Mutating a nanobody against a Rap1a immunity protein domain

The target is a Rap1a immunity protein domain-containing protein from Alphaproteobacteria: MRKSSLAQIAAITAIAFASSMPTYAASESVKTKEFLTYDYASQEYFIKLTINTATVIATQIRPDMAQCIASWYGDTPAETKKKDAEILATMKRLPETYPSAVLIAILQKHCGKFGK

The starting nanobody binder, numbered sequentially along its chain: QVQLQESGGGLVQAGGSLRLSCAASGHTGFLRVMGWFRQAPGKEREFVGAITLRKSPTSYADSVKDRFTISRDNAKNTVYLEMNNLKPEDTAVYYCAAALLIWGDYEREEFYAYWGQGTQVTVSS

Predicted complex (target, then binder):
């Protein structure tokens, strides 16, 4: 049964949006070291969907950041695939972290912070 | 925000042609891809084609390749779907959609953040 991963992702999203929500009750989610054992198609889908969601959110609160993320990520499929490989390489150096946290940190390092 | 408005739909005889337009308004500088989808009654929505907005390569579903062409004007806020040699099976509501990123597989609907309301195309036999 795969409910724990989906429920944790959904709960994290809802809590971040609501800002006053209580802390998570969820167990440990997938760490970066485990994520890196997944097949490439699953890794790529997660990376692309997470960046897409972050960019949509940025259009609402940080439009200049949304522009920066889109330009940074690339203008061709070859460029975005190369960026995915760079992201995975960064994740490899951070095995005890979480994939979404690494992704958000990369975006914020390059394009400014969502909340500030 | 971004709003998309399709126009140009209507009734056309088989073998005829139509040009659909999709005008984007609002904060359009974020957009990287615009695509066309269609949905016939009782069927799932299906990909028709897409154009990237920076480098302008196009991609098409096999069923419409060589009959349909996607282009954009110099203002880059409007894209067109030129439909030639129309067939009754092309009858559908046509939707314009837009995305913020380049991901390579443009038929995946979940990556399109903005959608128009659709315009009806009816091809009579």
């Amino acid at each position: 049964m795969r409910k724990s991963s989906l429920a944790q992702i959904a709960a994290i999203t809802a809590i971040a949006f609501a800002s006053s929500m209580p802390t998570y009750a969820a167990s440990e989610s997938v760490k970066t070291k485990e994520f890196l054992t997944y097949d490439y198609a699953s890794q790529e889908y997660f990376i692309k969907l997470t960046i897409n969601t972050a960019t949509v959110i940025a259009t609402q609160i940080r439009p200049d950041m949304a522009q920066c993320i889109a330009s940074w990520y690339g203008d061709t499929p070859a460029e975005t695939k190369k960026k995915d490989a760079e992201i995975l390489a960064t994740m490899k150096r951070l095995p005890e972290t979480y994939p979404s946290a690494v992704l958000i940190a990369i975006l914020q390092k390059h394009c400014g912070k969502f909340g500030k | 925000q971004v709003q998309l408005q399709e126009s140009g739909g209507g009734l056309v005889q088989a073998g005829g042609s139509l040009r659909l337009s999709c005008a984007a308004s609002g904060h359009t500088g974020f957009l990287r891809v615009m695509g066309w989808f269609r949905q016939a009654p009782g069927k799932e929505r299906e990909f028709v084609g897409a154009i990237t907005l920076r480098k302008s390569p196009t991609s098409y579903a096999d069923s419409v390749k060589d009959r349909f062409t996607i282009s954009r004007d110099n203002a880059k806020n409007t894209v067109y779907l030129e439909m030639n040699n129309l067939k009754p099976e092309d009858t559908a509501v046509y939707y314009c959609a837009a995305a913020l990123l380049i991901w390579g597989d443009y038929e995946r609907e979940e990556f399109y953040a903005y959608w128009g309301q659709g315009t009806q195309v009816t091809v009579s036999s």

Every complex here is a computed model, and every binding outcome a prediction rather than a measurement.

1. Problem: In the binder's CDR1, Arg32 touches target Ala70, hydrogen-bonds to Ser71 and forms a salt bridge with Asp75. Its CDR3 Leu101 lies against target Ile51, Asn52, Ala70 and Tyr73. What follows from mutating arginine 32 to histidine and leucine 101 to threonine?

Solution: Predicted binding is far weaker, with no reliable placement on the target. Losing the positive charge, the hydrophobic bulk or both could be responsible. The starting design remains the running best.

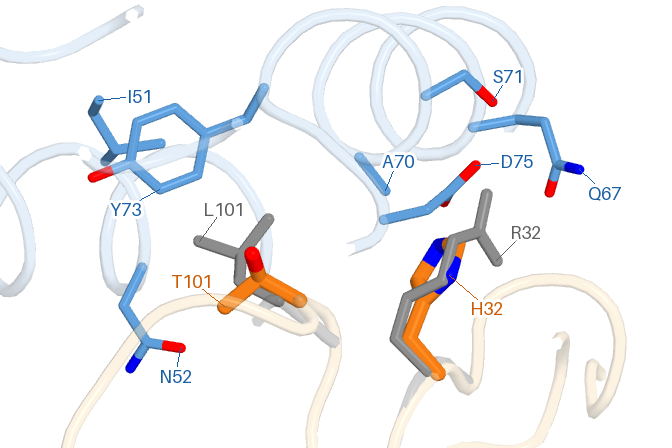
Leucine 101 to threonine and arginine 32 to histidine, overlaid on the earlier pose near target Tyr73 and Asp75, with old side chains gray, new ones orange and target residues blue. In every panel, a dashed line is a polar contact in that particular model; only those that persist from model to model count as bonds in the text.

2. Problem: Binder Phe30 covers target Thr59, Pro63 and Gln67, while CDR3 Phe111 meets target Tyr45, Lys48, Leu49 and Asn52. How do phenylalanine 30 to glycine and phenylalanine 111 to tryptophan fare?

Solution: The modelled interaction gets weaker, so both are dropped. Gly30 only grazes Gln67, and Trp111 keeps just Tyr45 and Leu49. Small gains elsewhere apparently cannot offset a missing side chain, an oversized ring or both.

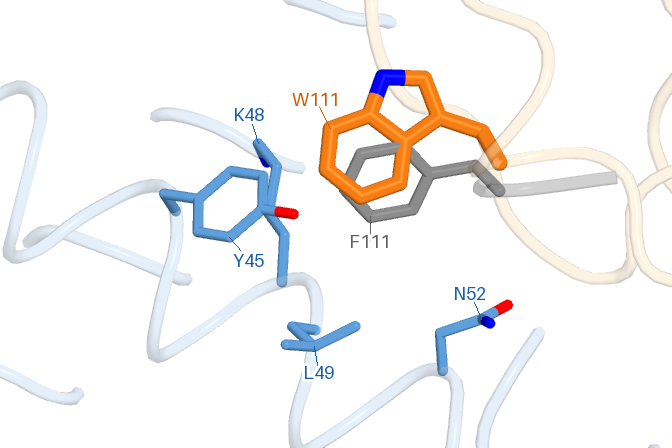
Phenylalanine 111 to tryptophan, beside target Tyr45, Lys48, Leu49 and Asn52.

3. Problem: The binder's CDR2 Lys55 touches target Thr76, Leu101 sits by Ile51 and Tyr73, Trp103 meets Lys48, and Gly104 brushes Pro77. What about lysine 55 to tyrosine, leucine 101 to alanine, tryptophan 103 to alanine and glycine 104 to lysine?

Solution: This design is predicted to bind much worse, and its position is uncertain. The alanines strip hydrophobic surface from CDR3, a plausible cause that cannot be separated from the other mutations. None is kept.

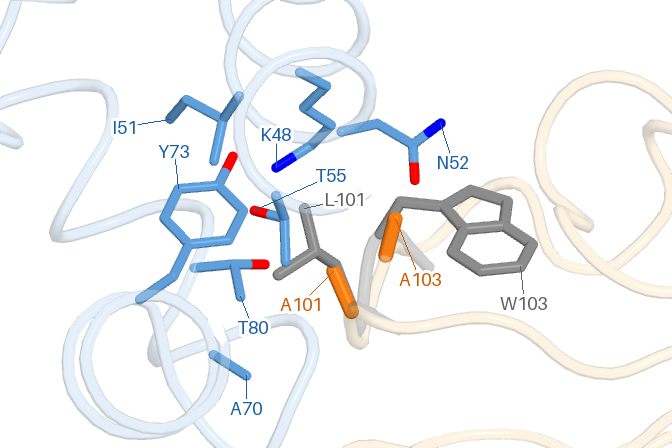
Leucine 101 to alanine and tryptophan 103 to alanine, overlaid on the earlier pose near target Lys48, Ile51 and Tyr73.

4. Problem: Binder Ile102 rests against target Asp75, Thr76, Pro77 and Thr80, and its backbone hydrogen-bonds to Thr80. What does isoleucine 102 to valine do?

Solution: Predicted binding is about the same. Valine gives up the packing against Thr80 but preserves the rest, including the hydrogen bond, so the extra carbon seems to matter little. The running best keeps isoleucine.

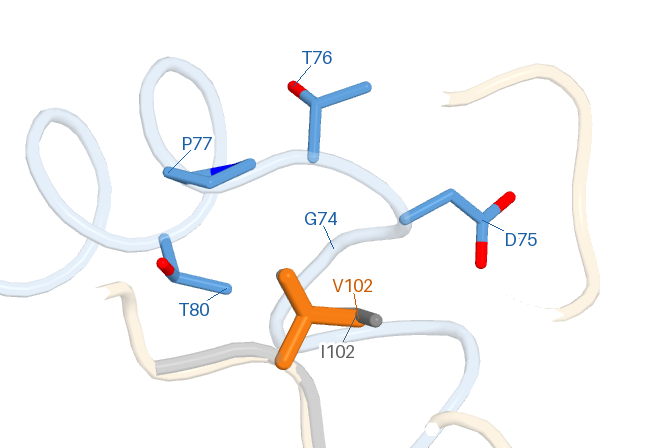
Isoleucine 102 to valine, beside target Asp75, Thr76, Pro77 and Thr80.

5. Problem: Near binder Ile102 lies target Pro77. Binder Arg108 touches target Tyr45, Glu110 hydrogen-bonds to that tyrosine, and Tyr114 skims Thr59. What comes of isoleucine 102 to threonine, arginine 108 to glutamine, glutamate 110 to phenylalanine and tyrosine 114 to asparagine?

Solution: The modelled interaction gets far weaker, leaving no dependable pose, and the set is discarded. Phenylalanine cannot make glutamate's hydrogen bond, and threonine adds polarity to a packed site; either may contribute.

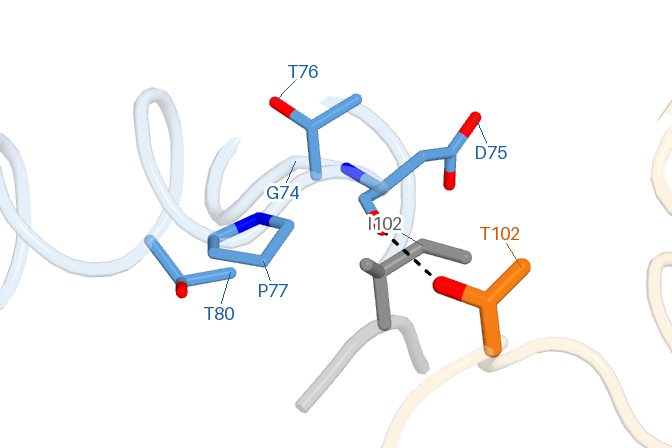
Isoleucine 102 to threonine, with target Gly74 through Pro77 and Thr80.

6. Problem: Binder Leu100 lies on target Thr55 and Val56, Phe30 on Pro63 and its neighbors, and Glu110 and Phe111 by Tyr45. How does the binder take phenylalanine 30 to tyrosine, leucine 100 to arginine, glutamate 110 to lysine and phenylalanine 111 to arginine?

Solution: It is predicted to bind far worse, and no trustworthy complex emerges. The new positive charges probably suit a surface bearing Val56, Leu49 and Lys48 poorly. The running best stands.

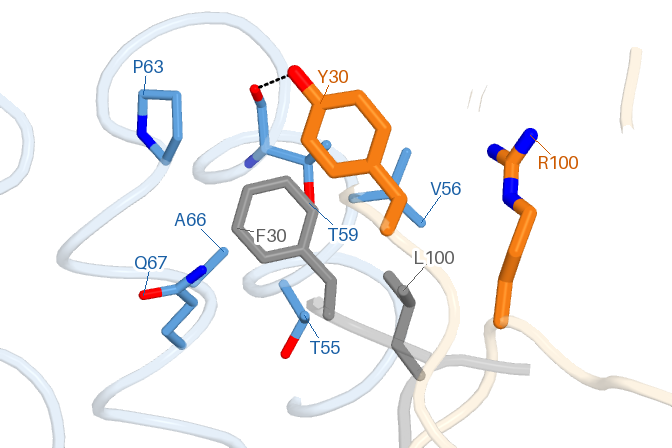
Phenylalanine 30 to tyrosine and leucine 100 to arginine, near target Thr55, Val56, Thr59 and Pro63.

7. Problem: Binder Leu101 contacts target Ile51, Asn52, Ala70 and Tyr73, while CDR3 Ala113 hardly reaches Val56. What is the effect of leucine 101 to isoleucine with alanine 113 to valine?

Solution: Predicted binding is stronger, and this becomes the running best. Ile101 keeps Asn52 and Tyr73, and Val113 now presses against Val56. That added hydrophobic contact may explain the gain, though neither mutation is tested alone.

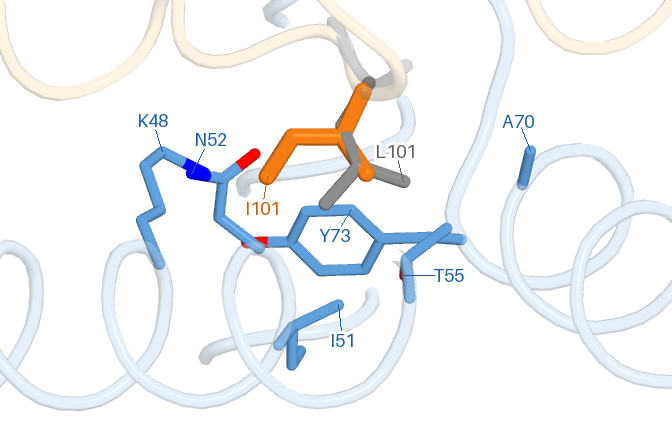
Leucine 101 to isoleucine, among target Ile51, Asn52, Ala70 and Tyr73.

8. Problem: Binder Phe30 spans target Thr59, Pro63 and Gln67. What happens with phenylalanine 30 to leucine?

Solution: The modelled interaction gets stronger, and leucine joins the running best. Leu30 retains only Gln67, while binder Ile101 picks up target Thr55. The contacts do not clearly explain this; perhaps a smaller hydrophobic side chain lets the loops settle better.

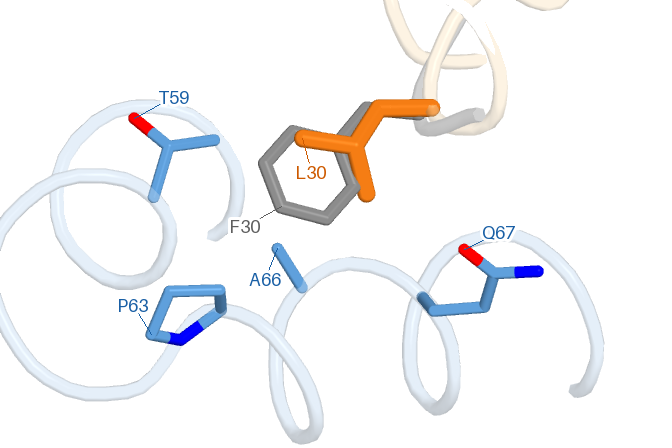
Phenylalanine 30 to leucine, beside target Thr59, Pro63, Ala66 and Gln67.

9. Problem: Binder Gly29 brushes target Gln67, Ser56 has no lasting contact, Trp103 leans on Lys48, and Phe111 meets Tyr45, Lys48, Leu49 and Asn52. What results from glycine 29 to tyrosine, serine 56 to glycine, tryptophan 103 to proline and phenylalanine 111 to leucine?

Solution: The design is predicted to bind better, and all four carry forward. Tyr29 lies against Gln67, Leu111 holds Leu49 and Asn52, and Gly56 and Pro103 make only glancing contact. Binder Leu30 gains target Ala66, Pro57 gains Pro77, and Ile101 trades Thr55 for Lys48, while Ile102 loses its backbone hydrogen bond. The loops may fit better overall, but no single mutation can take the credit.

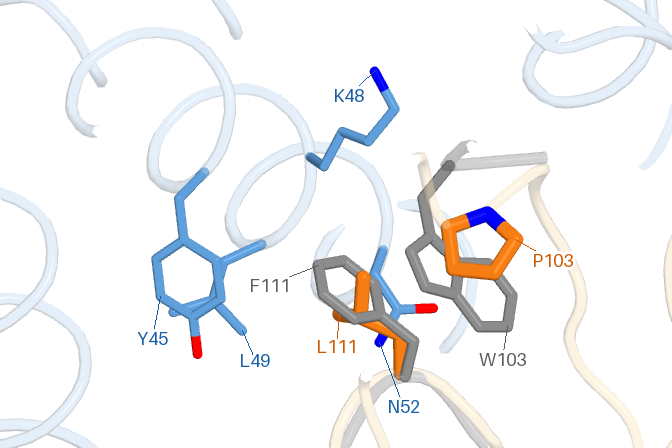
Phenylalanine 111 to leucine and tryptophan 103 to proline, near target Tyr45, Lys48, Leu49 and Asn52.

10. Problem: Binder Tyr114, in CDR3, makes only light contact with target Thr59. Where does tyrosine 114 to leucine lead?

Solution: Predicted binding is weaker, so tyrosine stays. Leu114 has no persistent target contact, binder Leu30 loses target Ala66, and Ile101 shifts from Lys48 to Thr55 and Ala70. The ring may help by supporting the loop's shape.

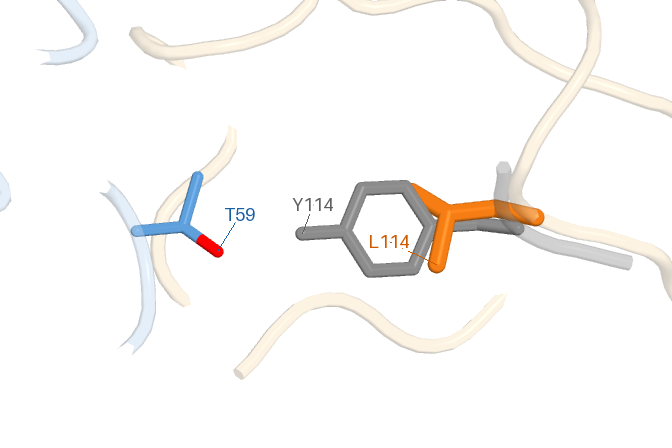
Tyrosine 114 to leucine, with target Thr59.

11. Problem: Binder Tyr29 touches target Gln67, Ile102 and Tyr106 both meet Pro77, and Tyr114 skims Thr59. What about tyrosine 29 to leucine, isoleucine 102 to leucine, tyrosine 106 to leucine and tyrosine 114 to arginine?

Solution: The modelled interaction gets weaker, and the running best is unchanged. Leu29 scarcely reaches Gln67, Arg114 still only skims Thr59, and both Leu102 and Leu106 lose Pro77. Uncovering that proline, a good partner for aromatic rings, may be part of the cost.

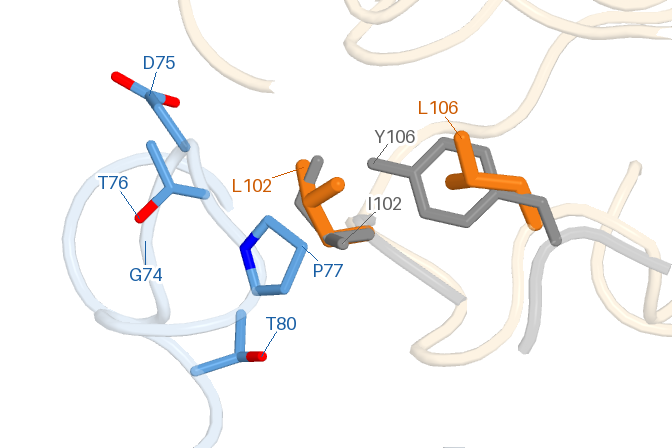
Isoleucine 102 to leucine and tyrosine 106 to leucine, around target Asp75, Thr76, Pro77 and Thr80.

12. Problem: Binder Leu30 sits against target Ala66 and Gln67, and CDR2 Arg54 forms a salt bridge with Asp75. How do leucine 30 to asparagine and arginine 54 to histidine fare?

Solution: The binder is predicted to bind worse, and neither is adopted. Polar Asn30 merely brushes Gln67, while mostly neutral His54 touches Asp75 without the salt bridge. Either loss could account for the decline.

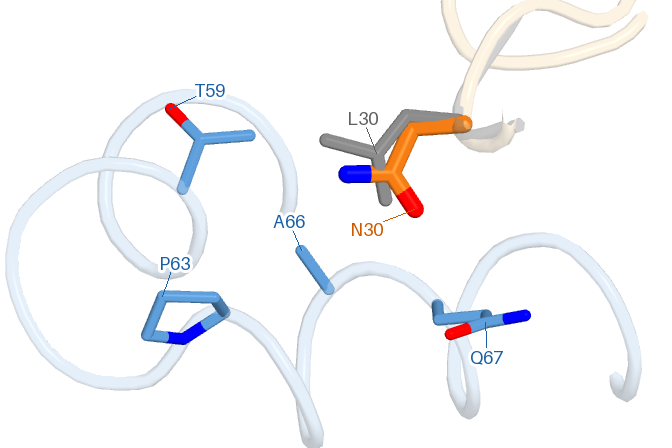
Leucine 30 to asparagine, near target Pro63, Ala66 and Gln67.

13. Problem: Binder Tyr29 meets target Gln67, Leu100 covers Thr55, Val56 and Thr59, Glu110 hydrogen-bonds to Tyr45, and Leu111 touches Leu49 and Asn52. What follows from tyrosine 29 to glutamate, leucine 100 to serine, glutamate 110 to tryptophan and leucine 111 to lysine?

Solution: Predicted binding is much weaker, with no credible docking, so all are dropped. Polar groups replace both leucines and the hydrogen-bonding carboxylate disappears, which likely undermines the CDR3 contact surface.

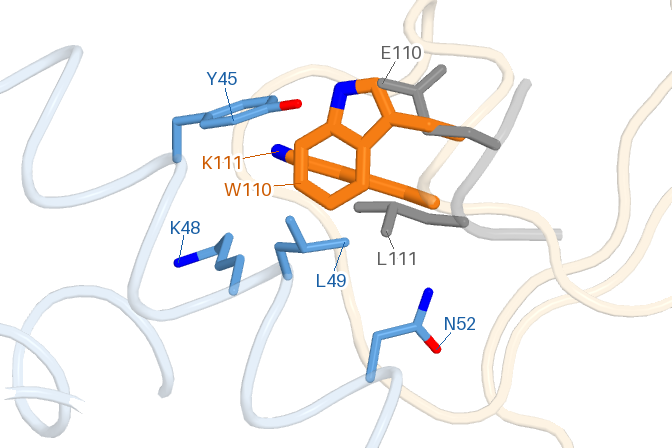
Glutamate 110 to tryptophan and leucine 111 to lysine, near target Tyr45, Lys48, Leu49 and Asn52.

14. Problem: Binder Lys55 and Gly56 lightly touch target Thr76, with Lys55 also near Asp75, while Ile102 and Tyr106 share Pro77. What comes of lysine 55 to leucine, glycine 56 to threonine, isoleucine 102 to leucine and tyrosine 106 to glutamate?

Solution: The modelled interaction gets far weaker, its geometry is unresolved, and the running best stands. Removing a positive charge and adding a negative one near acidic Asp75 may hurt, as may losing the ring on Pro77.

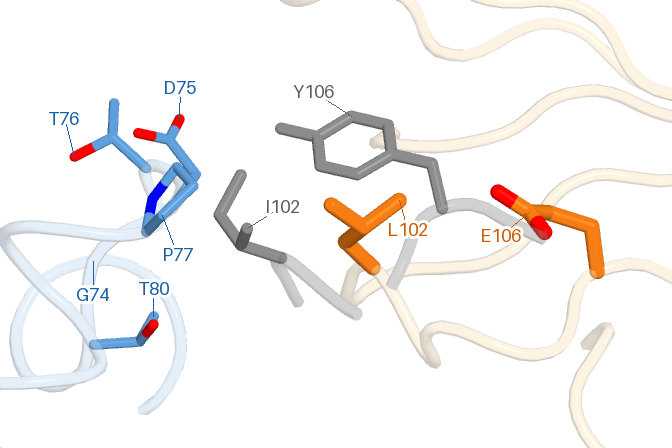
Isoleucine 102 to leucine and tyrosine 106 to glutamate, by target Asp75, Thr76, Pro77 and Thr80.

15. Problem: In the running best, binder Arg108 forms a salt bridge with target Glu44 and rests on Tyr45. What does arginine 108 to aspartate do?

Solution: This design is predicted to bind worse, so arginine stays. The bridge is gone, Asp108 only grazes Tyr45, and binder Glu110 loses its packing there too. A short acidic side chain probably cannot replace arginine's reach or charge.

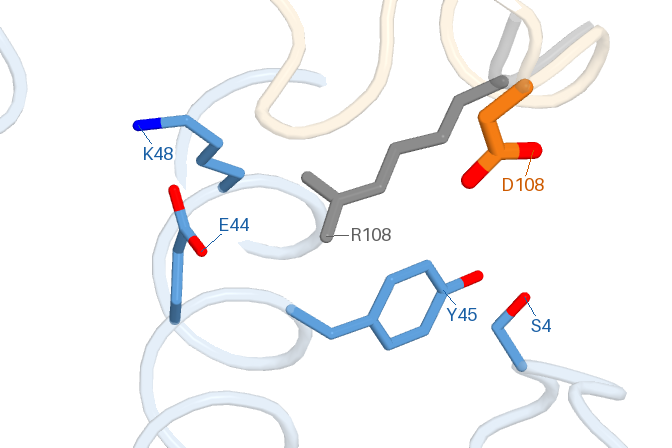
Arginine 108 to aspartate, near target Glu44, Tyr45 and Lys48.

16. Problem: Binder Leu100 lies across target Thr55, Val56 and Thr59. What is the effect of leucine 100 to aspartate?

Solution: Predicted binding is far weaker, and leucine is retained. Asp100 touches only Thr55. Binder Ile101 also loses target Ile51, Leu111 loses Asn52, and Glu110 loses its hydrogen bond to Tyr45. A charge against this methyl-rich patch seems to unseat much of CDR3.

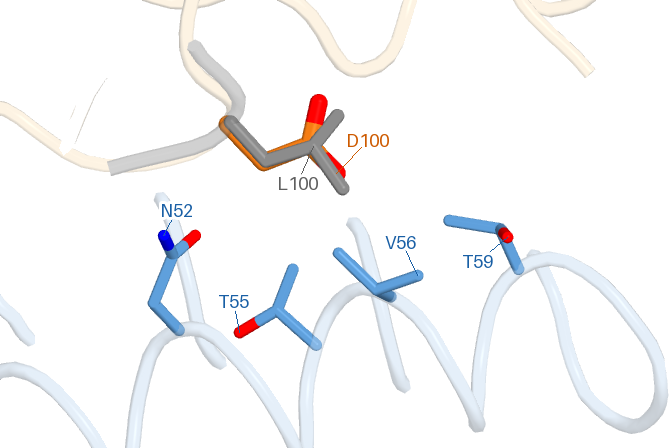
Leucine 100 to aspartate, beside target Asn52, Thr55, Val56 and Thr59.

The best overall is design 9, which includes the mutations of designs 7 and 8. It is predicted to bind far better than the start, with a confidently modelled interface: QVQLQESGGGLVQAGGSLRLSCAASGHTYLLRVMGWFRQAPGKEREFVGAITLRKGPTSYADSVKDRFTISRDNAKNTVYLEMNNLKPEDTAVYYCAAALIIPGDYEREELYVYWGQGTQVTVSS

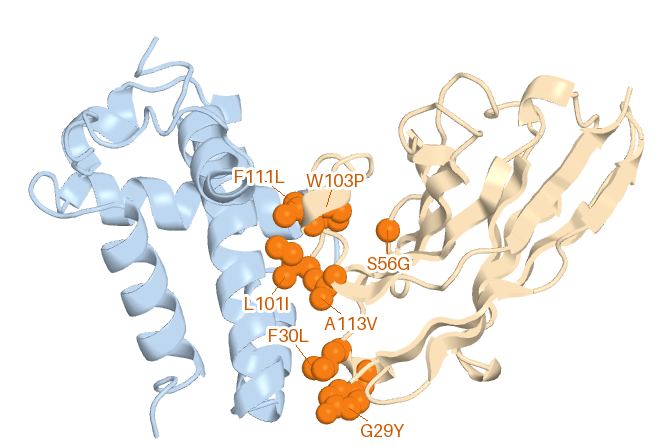
The whole final complex, target pale blue and binder pale orange, with side chains that differ from the start as orange spheres.

What does this target want? The predictions favor an aliphatic CDR3 against its helices: binder Leu100 and Val113 on target Val56, Ile101 by Ile51 and Tyr73, and Leu111 on Leu49. Binder position 102 accepts isoleucine, or valine in the starting design, beside target Pro77, which Tyr106 also covers. In CDR1, leucine is favored over phenylalanine at 30, with Tyr29 alongside on target Gln67. Binder Tyr114 is worth keeping despite its faint contact.

Around that core, the favored design pairs binder Arg32 and Arg54 with target Asp75, Arg108 with Glu44, and Glu110 with Tyr45. The clearest things to avoid, each tested alone, are aspartate at binder position 100 or 108 and leucine at 114. The predictions also disfavor small or polar residues at 101, positive charges at 111 and removing the Asp75 salt bridges, though that evidence comes only from combined mutations.